# Reshaping a minibinder against a bacterial uracil-DNA glycosylase-like protein

The starting design is a 67-residue minibinder that lays its first and third helices against a bacterial uracil-DNA glycosylase-like domain-containing protein.

Target sequence: MKISEIFIQSLKIRDYLKKQNDFSENPIDSSLLPVPSFRITNKIKLIILGQDPTVKKENSRQKIEYTLNLDRSGALKNYISKICEQLGIDFENIYVTNVIKYFYTEPPKRTFHVLQSHLPKNLELLINEISYYPHIPIITLGLPVLQLLTDEEAQVNYYWAYNNKTRQTSGNFKFCHAEDNKLKRDFFPLPHQPSVNKGFYKNTVGEYLKFILKKIK

Starting binder: SIAKILEEAMESPNPEEKLEELIEALDKKEKESDDEAAKVDIKLLKRVLKAMLKEFKIWKEEDEDEE

Predicted structure:
């Protein structure tokens, strides 16, 4: 499916949900257009899956042109570029999309039930979107994406085999199997960039990326 | 609606040309507008249309590489 077709369908889903299932706690912001998925070429070797484009700074939302701002320099591009480097995958061979491609009026961290309620329609589109790349590995960014695709009590520490007390991993890494999630695809959960430079980045990220590399070869 | 306009452009005999025409019309409308809110809306839509044009170029290049 072409990115233009994904965008048109995302806009239709947004307008439908705005009319039929909008929440006063965090309404859909129809004054902004959905954010297109990002790629440079059609030779894709990695899919990166984020949550939604609603950033904290309202003024910054109008400036987002592609998912995760990967068309411009910045902290997220640096983070994704380092992931690609460690996996031996060129940055130009990534496909980047979100579970929800349109904006809310506030970042939905306190309104997770809104994401859950809107998930069925958005998940149907997402499954169709990624079906064009059926054997390409998927990395998810952040705990909420993991929870949306599995259950709201899911924890990233299970996949990283990470002990919060010792701030270390046992190395018994896991990934989310297709049969255990709503996407019906294997995926590897990673943290969203800014808040996780402590235990995971210090002691675990390099080893987890080696685990991913072994699984995708 | 915006979705309907985009669908009609994608279903046209020459979608790339239609998208270029829409961008040119929006450029003119932006220059003629004295409403700053309308200009922001026009800029957002132009960004989406340009992203769609980039998609046609990517697909064209992939088809040529496979020949």
């Amino acid at each position: 499916m072409k990115i233009s077709e994904i965008f048109i369908q995302s806009l239709k889903i947004r307008d439908y949900l705005k009319k039929q299932n909008d929440f006063s706690e965090n309404p859909i912001d129809s004054s902004l257009l959905p954010v297109p998925s990002f790629r440079i070429t059609n030779k894709i070797k990695l899919i990166i899956l984020g949550q939604d484009p609603t950033v904290k700074k309202e003024n910054s939302r109008q400036k987002i042109e592609y998912t995760l701002n990967l068309d411009r320099s910045g902290a997220l591009k640096n983070y994704i570029s380092k992931i690609c480097e460690q996996l031996g995958i060129d940055f130009e061979n990534i496909y980047v999309t979100n579970v929800i491609k349109y904006f809310y009026t506030e970042p939905p961290k306190r309104t997770f039930h809104v994401l859950q309620s809107h998930l069925p329609k958005n998940l149907e589109l997402l499954i169709n979107e990624i079906s064009y790349y059926p054997h390409i590995p998927i990395i998810t960014l952040g705990l909420p994406v993991l929870q949306l695709l599995t259950d709201e009590e899911a924890q990233v520490n299970y996949y990283w085999a990470y002990n919060n007390k010792t701030r270390q991993t046992s190395g018994n890494f896991k990934f989310c199997h297709a049969e255990d999630n709503k996407l019906k695809r294997d995926f590897f959960p990673l943290p969203h960039q800014p808040s996780v430079n402590k235990g995971f980045y210090k002691n675990t990220v390099g080893e987890y990326l080696k685990f991913i590399l072994k699984k995708i070869k | 609606s915006i979705a309907k306009i985009l669908e009609e452009a994608m279903e046209s005999p020459n979608p790339e040309e239609k998208l270029e025409e829409l961008i040119e019309a929006l450029d003119k409308k932006e220059k003629e507008s004295d409403d700053e809110a309308a200009k922001v809306d026009i800029k957002l839509l132009k960004r989406v249309l340009k992203a769609m044009l980039k998609e046609f170029k990517i697909w064209k290049e992939e088809d040529e590489d496979e020949e």

Binder helix 1 rests on the target helix carrying F7, I8, L11 and K12. Helix 3 also meets that helix and reaches across the target loops around L33, R39 to N42, and Q62 to Y66.

Nothing here is measured in a lab: both the structures and the effects of replacements are computed predictions. Each trial alters the current lead, initially the starting binder, and is judged against it.

## Trial 1: E7→M

After E7→M, is the binder predicted to bind more or less avidly?

Result: Apparently neither; modelled binding looks unchanged. Binder E7, in helix 1, touches target I8 and forms a salt bridge with target K12. Methionine cannot keep that charge pair, but the variant has no reliable pose to show whether anything compensates. E7 stays.

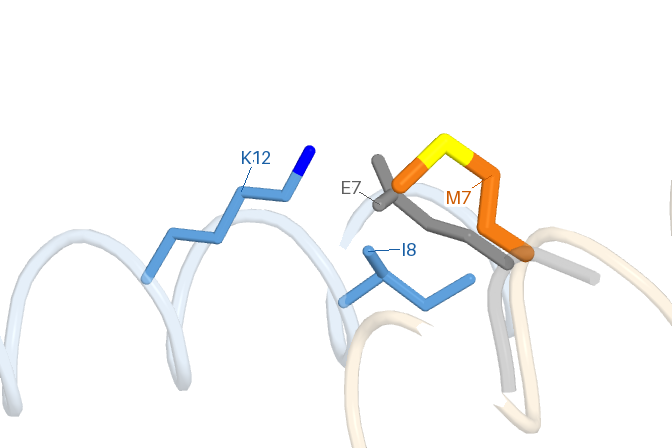
E7→M beside target I8 and K12, with the old side chain gray, the new one orange and target residues blue. These views use one predicted model apiece and draw its polar contacts as dashes; only those that persist from model to model count as bonds in the text.

## Trial 2: A3→I

Is A3→I harmful or helpful to the complex?

Result: Helpful, by prediction. In helix 1, alanine reaches only target L11, while isoleucine also meets target K12. The larger hydrophobic group probably covers more of the target helix, including the lysine's hydrocarbon stem. This variant becomes the current lead.

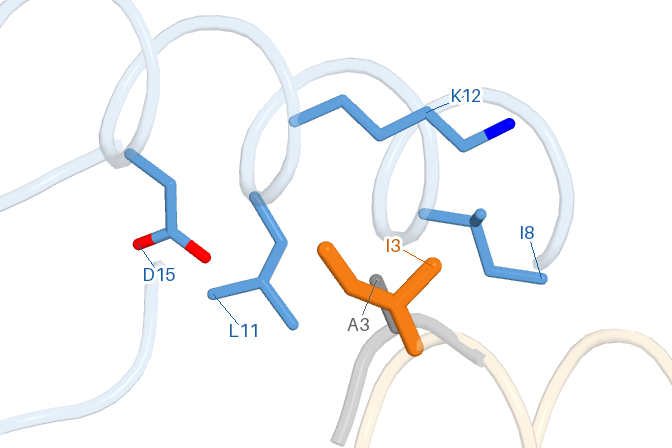
A3→I with target I8, L11, K12 and D15.

## Trial 3: E55→D + W59→Q

Is E55→D + W59→Q expected to be affinity-enhancing, affinity-reducing or affinity-neutral?

Result: Strongly affinity-enhancing, as computed. In helix 3, aspartate keeps glutamate's salt bridge to target R39 and contact with target I3, and adds a hydrogen bond to the I3 backbone. Tryptophan lies against target K2, N42 and Y132, whereas glutamine only grazes that area. Binder F56 gains contact with target K2.

A shorter acid and the loss of a bulky ring may let the helix settle better, though their contributions cannot be separated. Both replacements are kept.

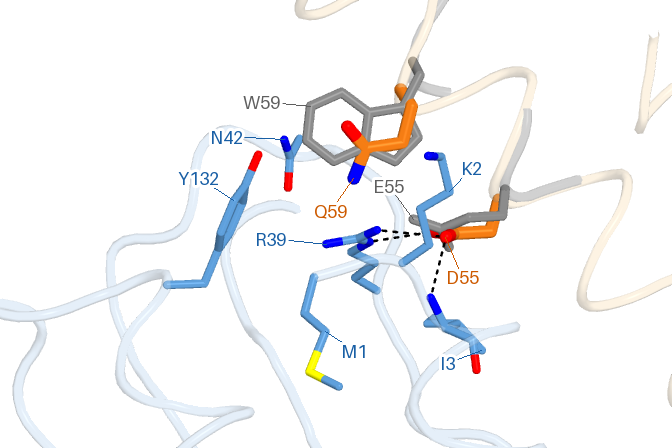
E55→D + W59→Q near target K2, I3, R39, N42 and Y132.

## Trial 4: L6→D + D55→Y

Does L6→D + D55→Y make predicted binding more or less avid?

Result: Much less avid, the prediction suggests. Binder L6 nestles against target F7 and I8, and binder D55 bonds to target I3 and R39. No dependable pose emerges for the variant. A charge on a hydrophobic patch could be costly, as could losing the salt bridge. Neither replacement is kept.

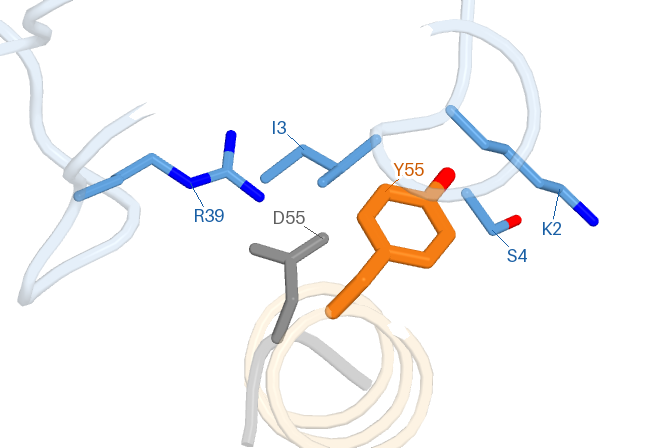
D55→Y among target K2, I3, S4 and R39.

## Trial 5: I2→H + I58→F

Does I2→H + I58→F help or harm the complex?

Result: It is predicted to do great harm. Binder I2 only brushes target L11 and L33, while binder I58 lies along the target loop from R39 to N42. A rigid ring may fit that loop poorly, but the variant cannot be placed with confidence, and histidine may share the blame. The current lead stands.

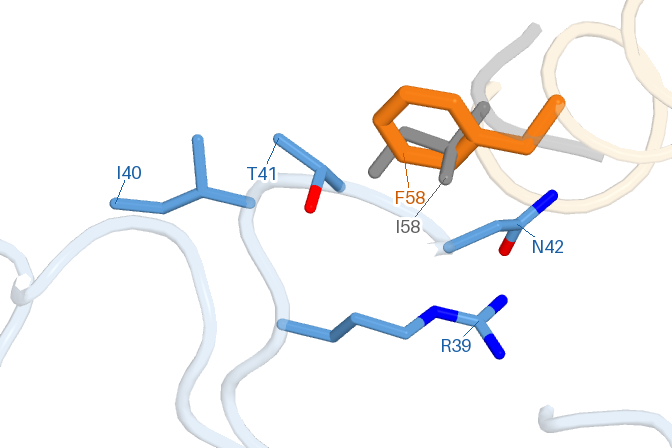
I58→F beside target R39, I40, T41 and N42.

## Trial 6: L44→F

Which describes L44→F: predicted to enhance affinity, reduce it or leave it alone?

Result: Predicted to reduce it sharply. Leucine in helix 3 contacts target Q62; phenylalanine meets target L32 and L33 instead. Farther along, binder I58 loses target R39 and N42, although binder E62 gains a hydrogen bond to the N42 backbone. The ring finds hydrophobic partners, but accommodating it may disturb how the helix sits. L44 stays.

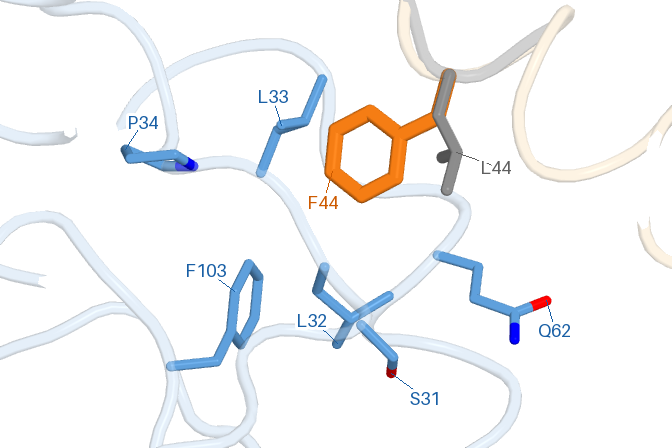
L44→F with target L32, L33 and Q62.

## Trial 7: L6→N + R47→Q

With L6→N + R47→Q, is the binder expected to hold on more or less avidly?

Result: Far less avidly, as modelled. Asparagine gives up leucine's hold on target F7 and I8 and finds no steady partner. Arginine's hydrogen bond to the target Q62 backbone and salt bridge to target E65 vanish, with glutamine lying against target F7 and L33 in a shifted pose. Binder I3 loses target L11 and K12, and binder E7 its salt bridge.

New contacts, including binder K50 pairing with target E65, apparently cannot compensate. Both trials that make position 6 polar fare badly, suggesting a hydrophobic anchor, though neither isolates it. The pair is dropped.

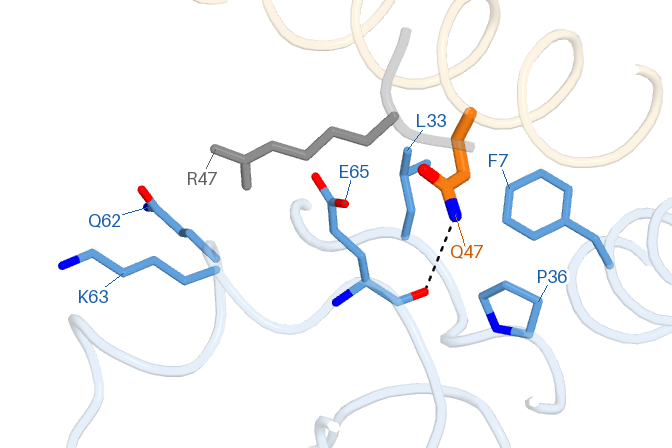
R47→Q amid target F7, L33, Q62 and E65.

## Trial 8: V48→I + K54→F

Is V48→I + K54→F harmful or helpful at the interface?

Result: Very harmful, by computation. In helix 3, V48 sits against target F7 and L33, while K54 skims target Y66. Isoleucine might overfill a snug site, or phenylalanine might suit its surroundings poorly; without a trustworthy pose, both remain guesses. Neither is carried forward.

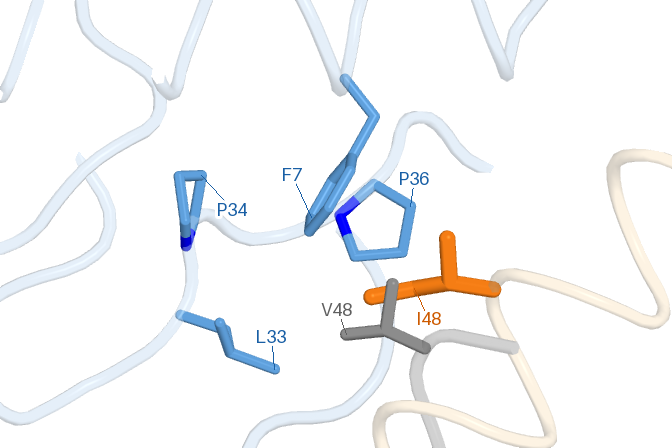
V48→I near target F7, L33, P34 and P36.

## Trial 9: L44→F + F56→L

Does L44→F + F56→L count as enhancing, reducing or neutral for predicted affinity?

Result: Strongly affinity-reducing in the prediction. Binder position 44 again trades target Q62 for L32 and L33, while position 56 touches target K2 with either side chain. Since L44→F alone does similar damage, it is the likely cause. The current lead is unchanged.

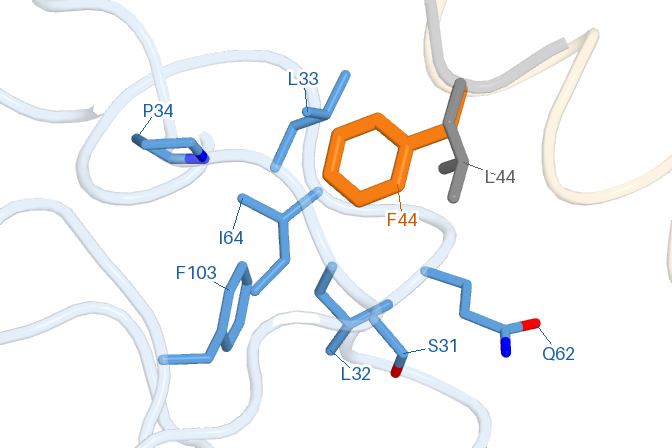
L44→F among target L32, L33, Q62 and I64.

## Trial 10: E62→N

After E62→N, is modelled binding more or less avid?

Result: Neither, it seems; predicted binding holds steady. Near the end of helix 3, glutamate touches and hydrogen-bonds to target N42. Asparagine keeps the contact without the bond, suggesting that this bond adds little. E62 stays.

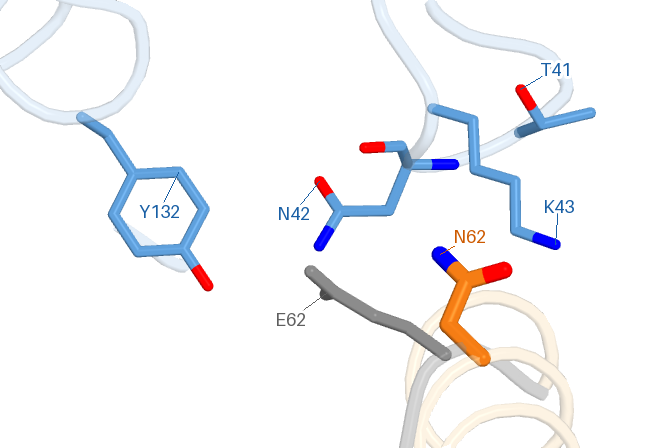
E62→N beside target T41, N42, K43 and Y132.

## Trial 11: M52→F + K54→R

Is the complex helped or harmed by M52→F + K54→R?

Result: Helped, according to the prediction. Phenylalanine keeps methionine's contacts with target S4 and F7 and extends to I8. Where lysine merely grazes target Y66, arginine hydrogen-bonds to the target R39 backbone. Meanwhile, binder L45 leaves target L33, binder F56 leaves target K2, and binder R47 loses its salt bridge to target E65.

Broader hydrophobic cover, the new bond or both may outweigh those losses. The pair joins the current lead.

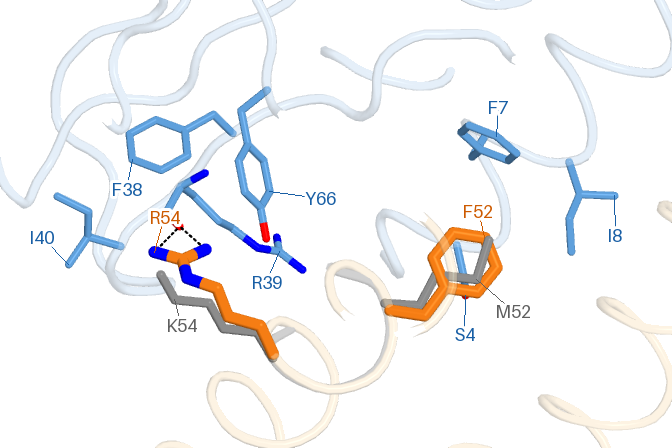
M52→F + K54→R with target S4, F7, I8, R39 and Y66.

## Trial 12: R47→K + Q59→M

Should R47→K + Q59→M be expected to raise, lower or preserve affinity?

Result: Computed affinity is roughly preserved. Lysine, like arginine, bonds to the target Q62 backbone and touches target E65. Methionine makes fuller contact than glutamine, resting on target R39, N42 and Y132, but binder F52 loses target I8. Gain and loss may cancel. Neither replacement is adopted.

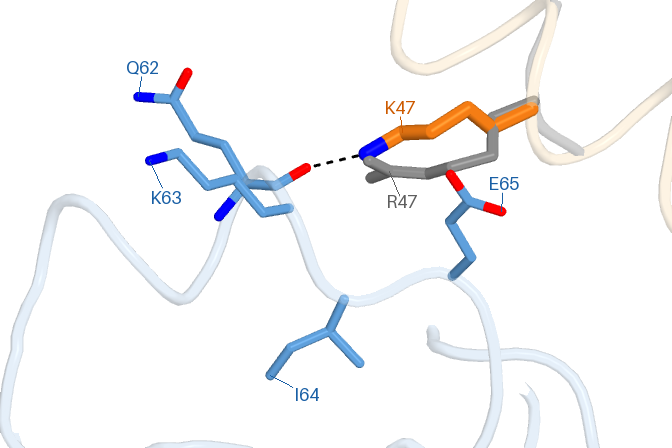
R47→K alongside target Q62, K63, I64 and E65.

## Trial 13: L44→Q

Following L44→Q, does the modelled binder bind more or less avidly?

Result: Apparently neither, as predicted. In the current lead, L44 now rests on target L32. Glutamine keeps that contact and hydrogen-bonds to the backbone of target S31 and L33, while binder F52 loses target I8. The new bonds may only repay the cost of stripping water from the amide. L44 stays.

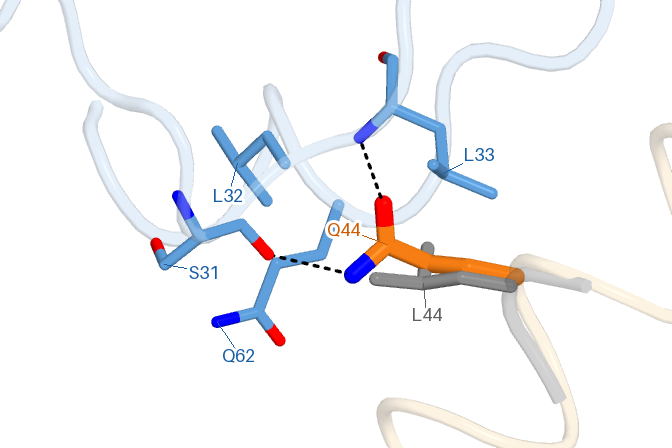
L44→Q near target S31, L32, L33 and Q62.

## Trial 14: K39→L

Is K39→L harmful or helpful to the complex?

Result: Neither; the prediction is roughly neutral. This helix 3 position makes no lasting target contact as lysine or leucine, so the added hydrophobic surface presumably has nothing to cover. K39 stays.

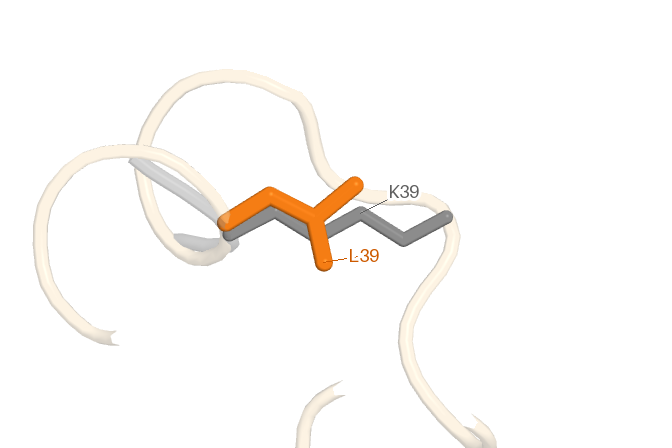
K39→L, with no target residue close enough to draw.

## Trial 15: V40→H + L44→Q

Is V40→H + L44→Q computed to be affinity-enhancing, affinity-reducing or affinity-neutral?

Result: Affinity-neutral, as modelled. In helix 3, histidine leans on target Q62, which valine scarcely reaches. Glutamine adds target L33 to leucine's contact with L32, here without backbone hydrogen bonds. Extra contact along this edge seems to be worth little. The current lead stands.

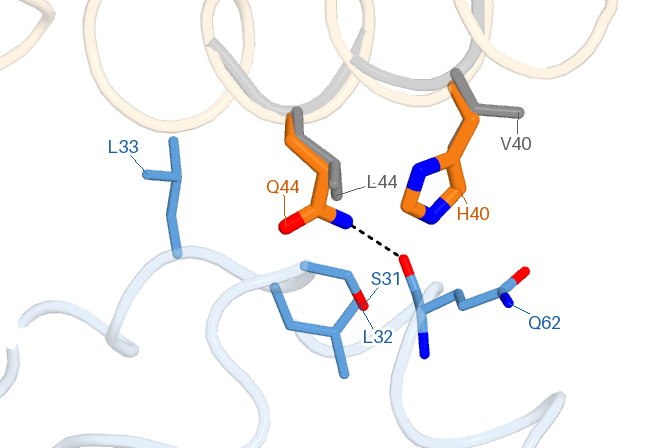
V40→H + L44→Q with target S31, L32, L33 and Q62.

## Trial 16: L44→Q + R47→K

Does L44→Q + R47→K leave predicted binding more or less avid?

Result: Predicted binding looks much the same. Glutamine retains target L32 and adds backbone bonds to target S31 and L33; lysine preserves arginine's contacts with target Q62 and E65. Binder F52 again loses target I8, possibly offsetting any gain. The pair is not kept.

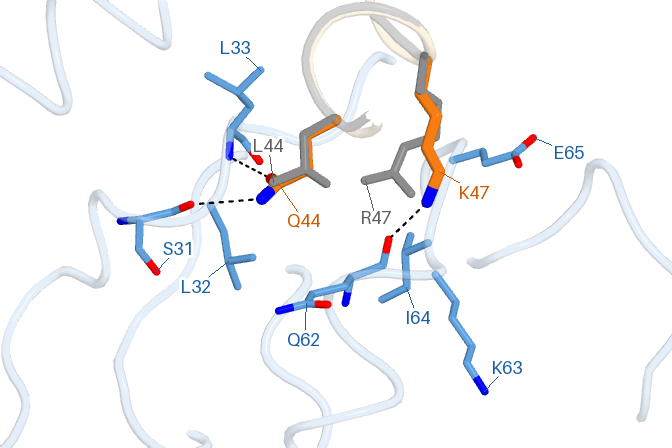
L44→Q + R47→K beside target S31, L32, L33, Q62 and E65.

## Trial 17: L44→Q + Q59→M

Does L44→Q + Q59→M harm or help the complex?

Result: Neither, to judge by the prediction. Binder Q44 keeps target L32 and adds the same backbone bonds, while M59 turns light contact with target R39 and N42 into closer packing. The contacts do not explain why no benefit follows. The current lead remains.

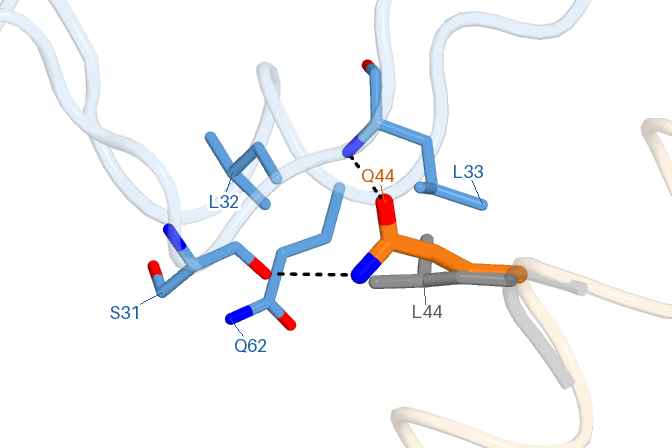
L44→Q among target S31, L32, L33 and Q62.

## The resulting design and what the target wants

The best design carries A3→I + M52→F + K54→R + E55→D + W59→Q. It is predicted to bind far better than the starting design, with a confidently modelled interface.

Final binder: SIIKILEEAMESPNPEEKLEELIEALDKKEKESDDEAAKVDIKLLKRVLKAFLRDFKIQKEEDEDEE

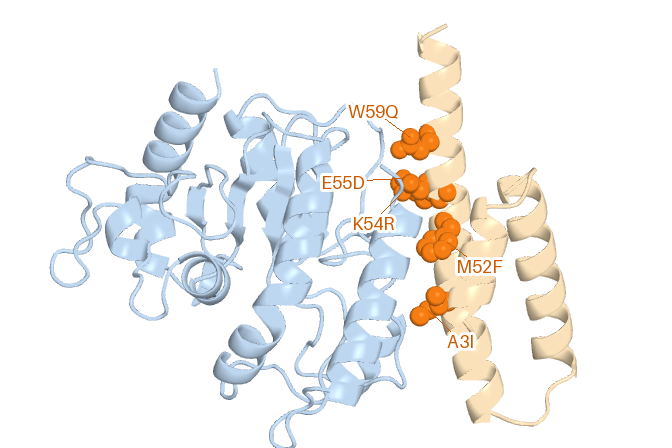
The whole final complex, with the target pale blue, the binder pale orange and side chains that differ from the start as orange spheres.

The predictions favor hydrophobic cover over target F7, I8, L11 and L33. On the binder, that means isoleucine at 3, leucine at 6, valine at 48 and phenylalanine at 52. Only the gain at position 3 is isolated by a single replacement.

Around target I3 and R39, they favor polar side chains that reach the backbone: binder D55, which also makes a salt bridge, and R54. These arrive with Q59 and F52 respectively, so the credit belongs to the pairs. Binder I58 covers the neighboring loop, and either arginine or lysine at 47 can bond to the target Q62 backbone.

At binder position 44, the predictions accept leucine or glutamine but argue against phenylalanine. Paired trials also caution against polar residues at 6 and, less conclusively, histidine at 2, glutamine at 47, extra bulk at 48 and aromatic rings at 54, 55 or 58. The replacements tried at 7, 39, 40 and 62 matter little, and an added hydrogen bond or contact does not by itself promise better predicted binding.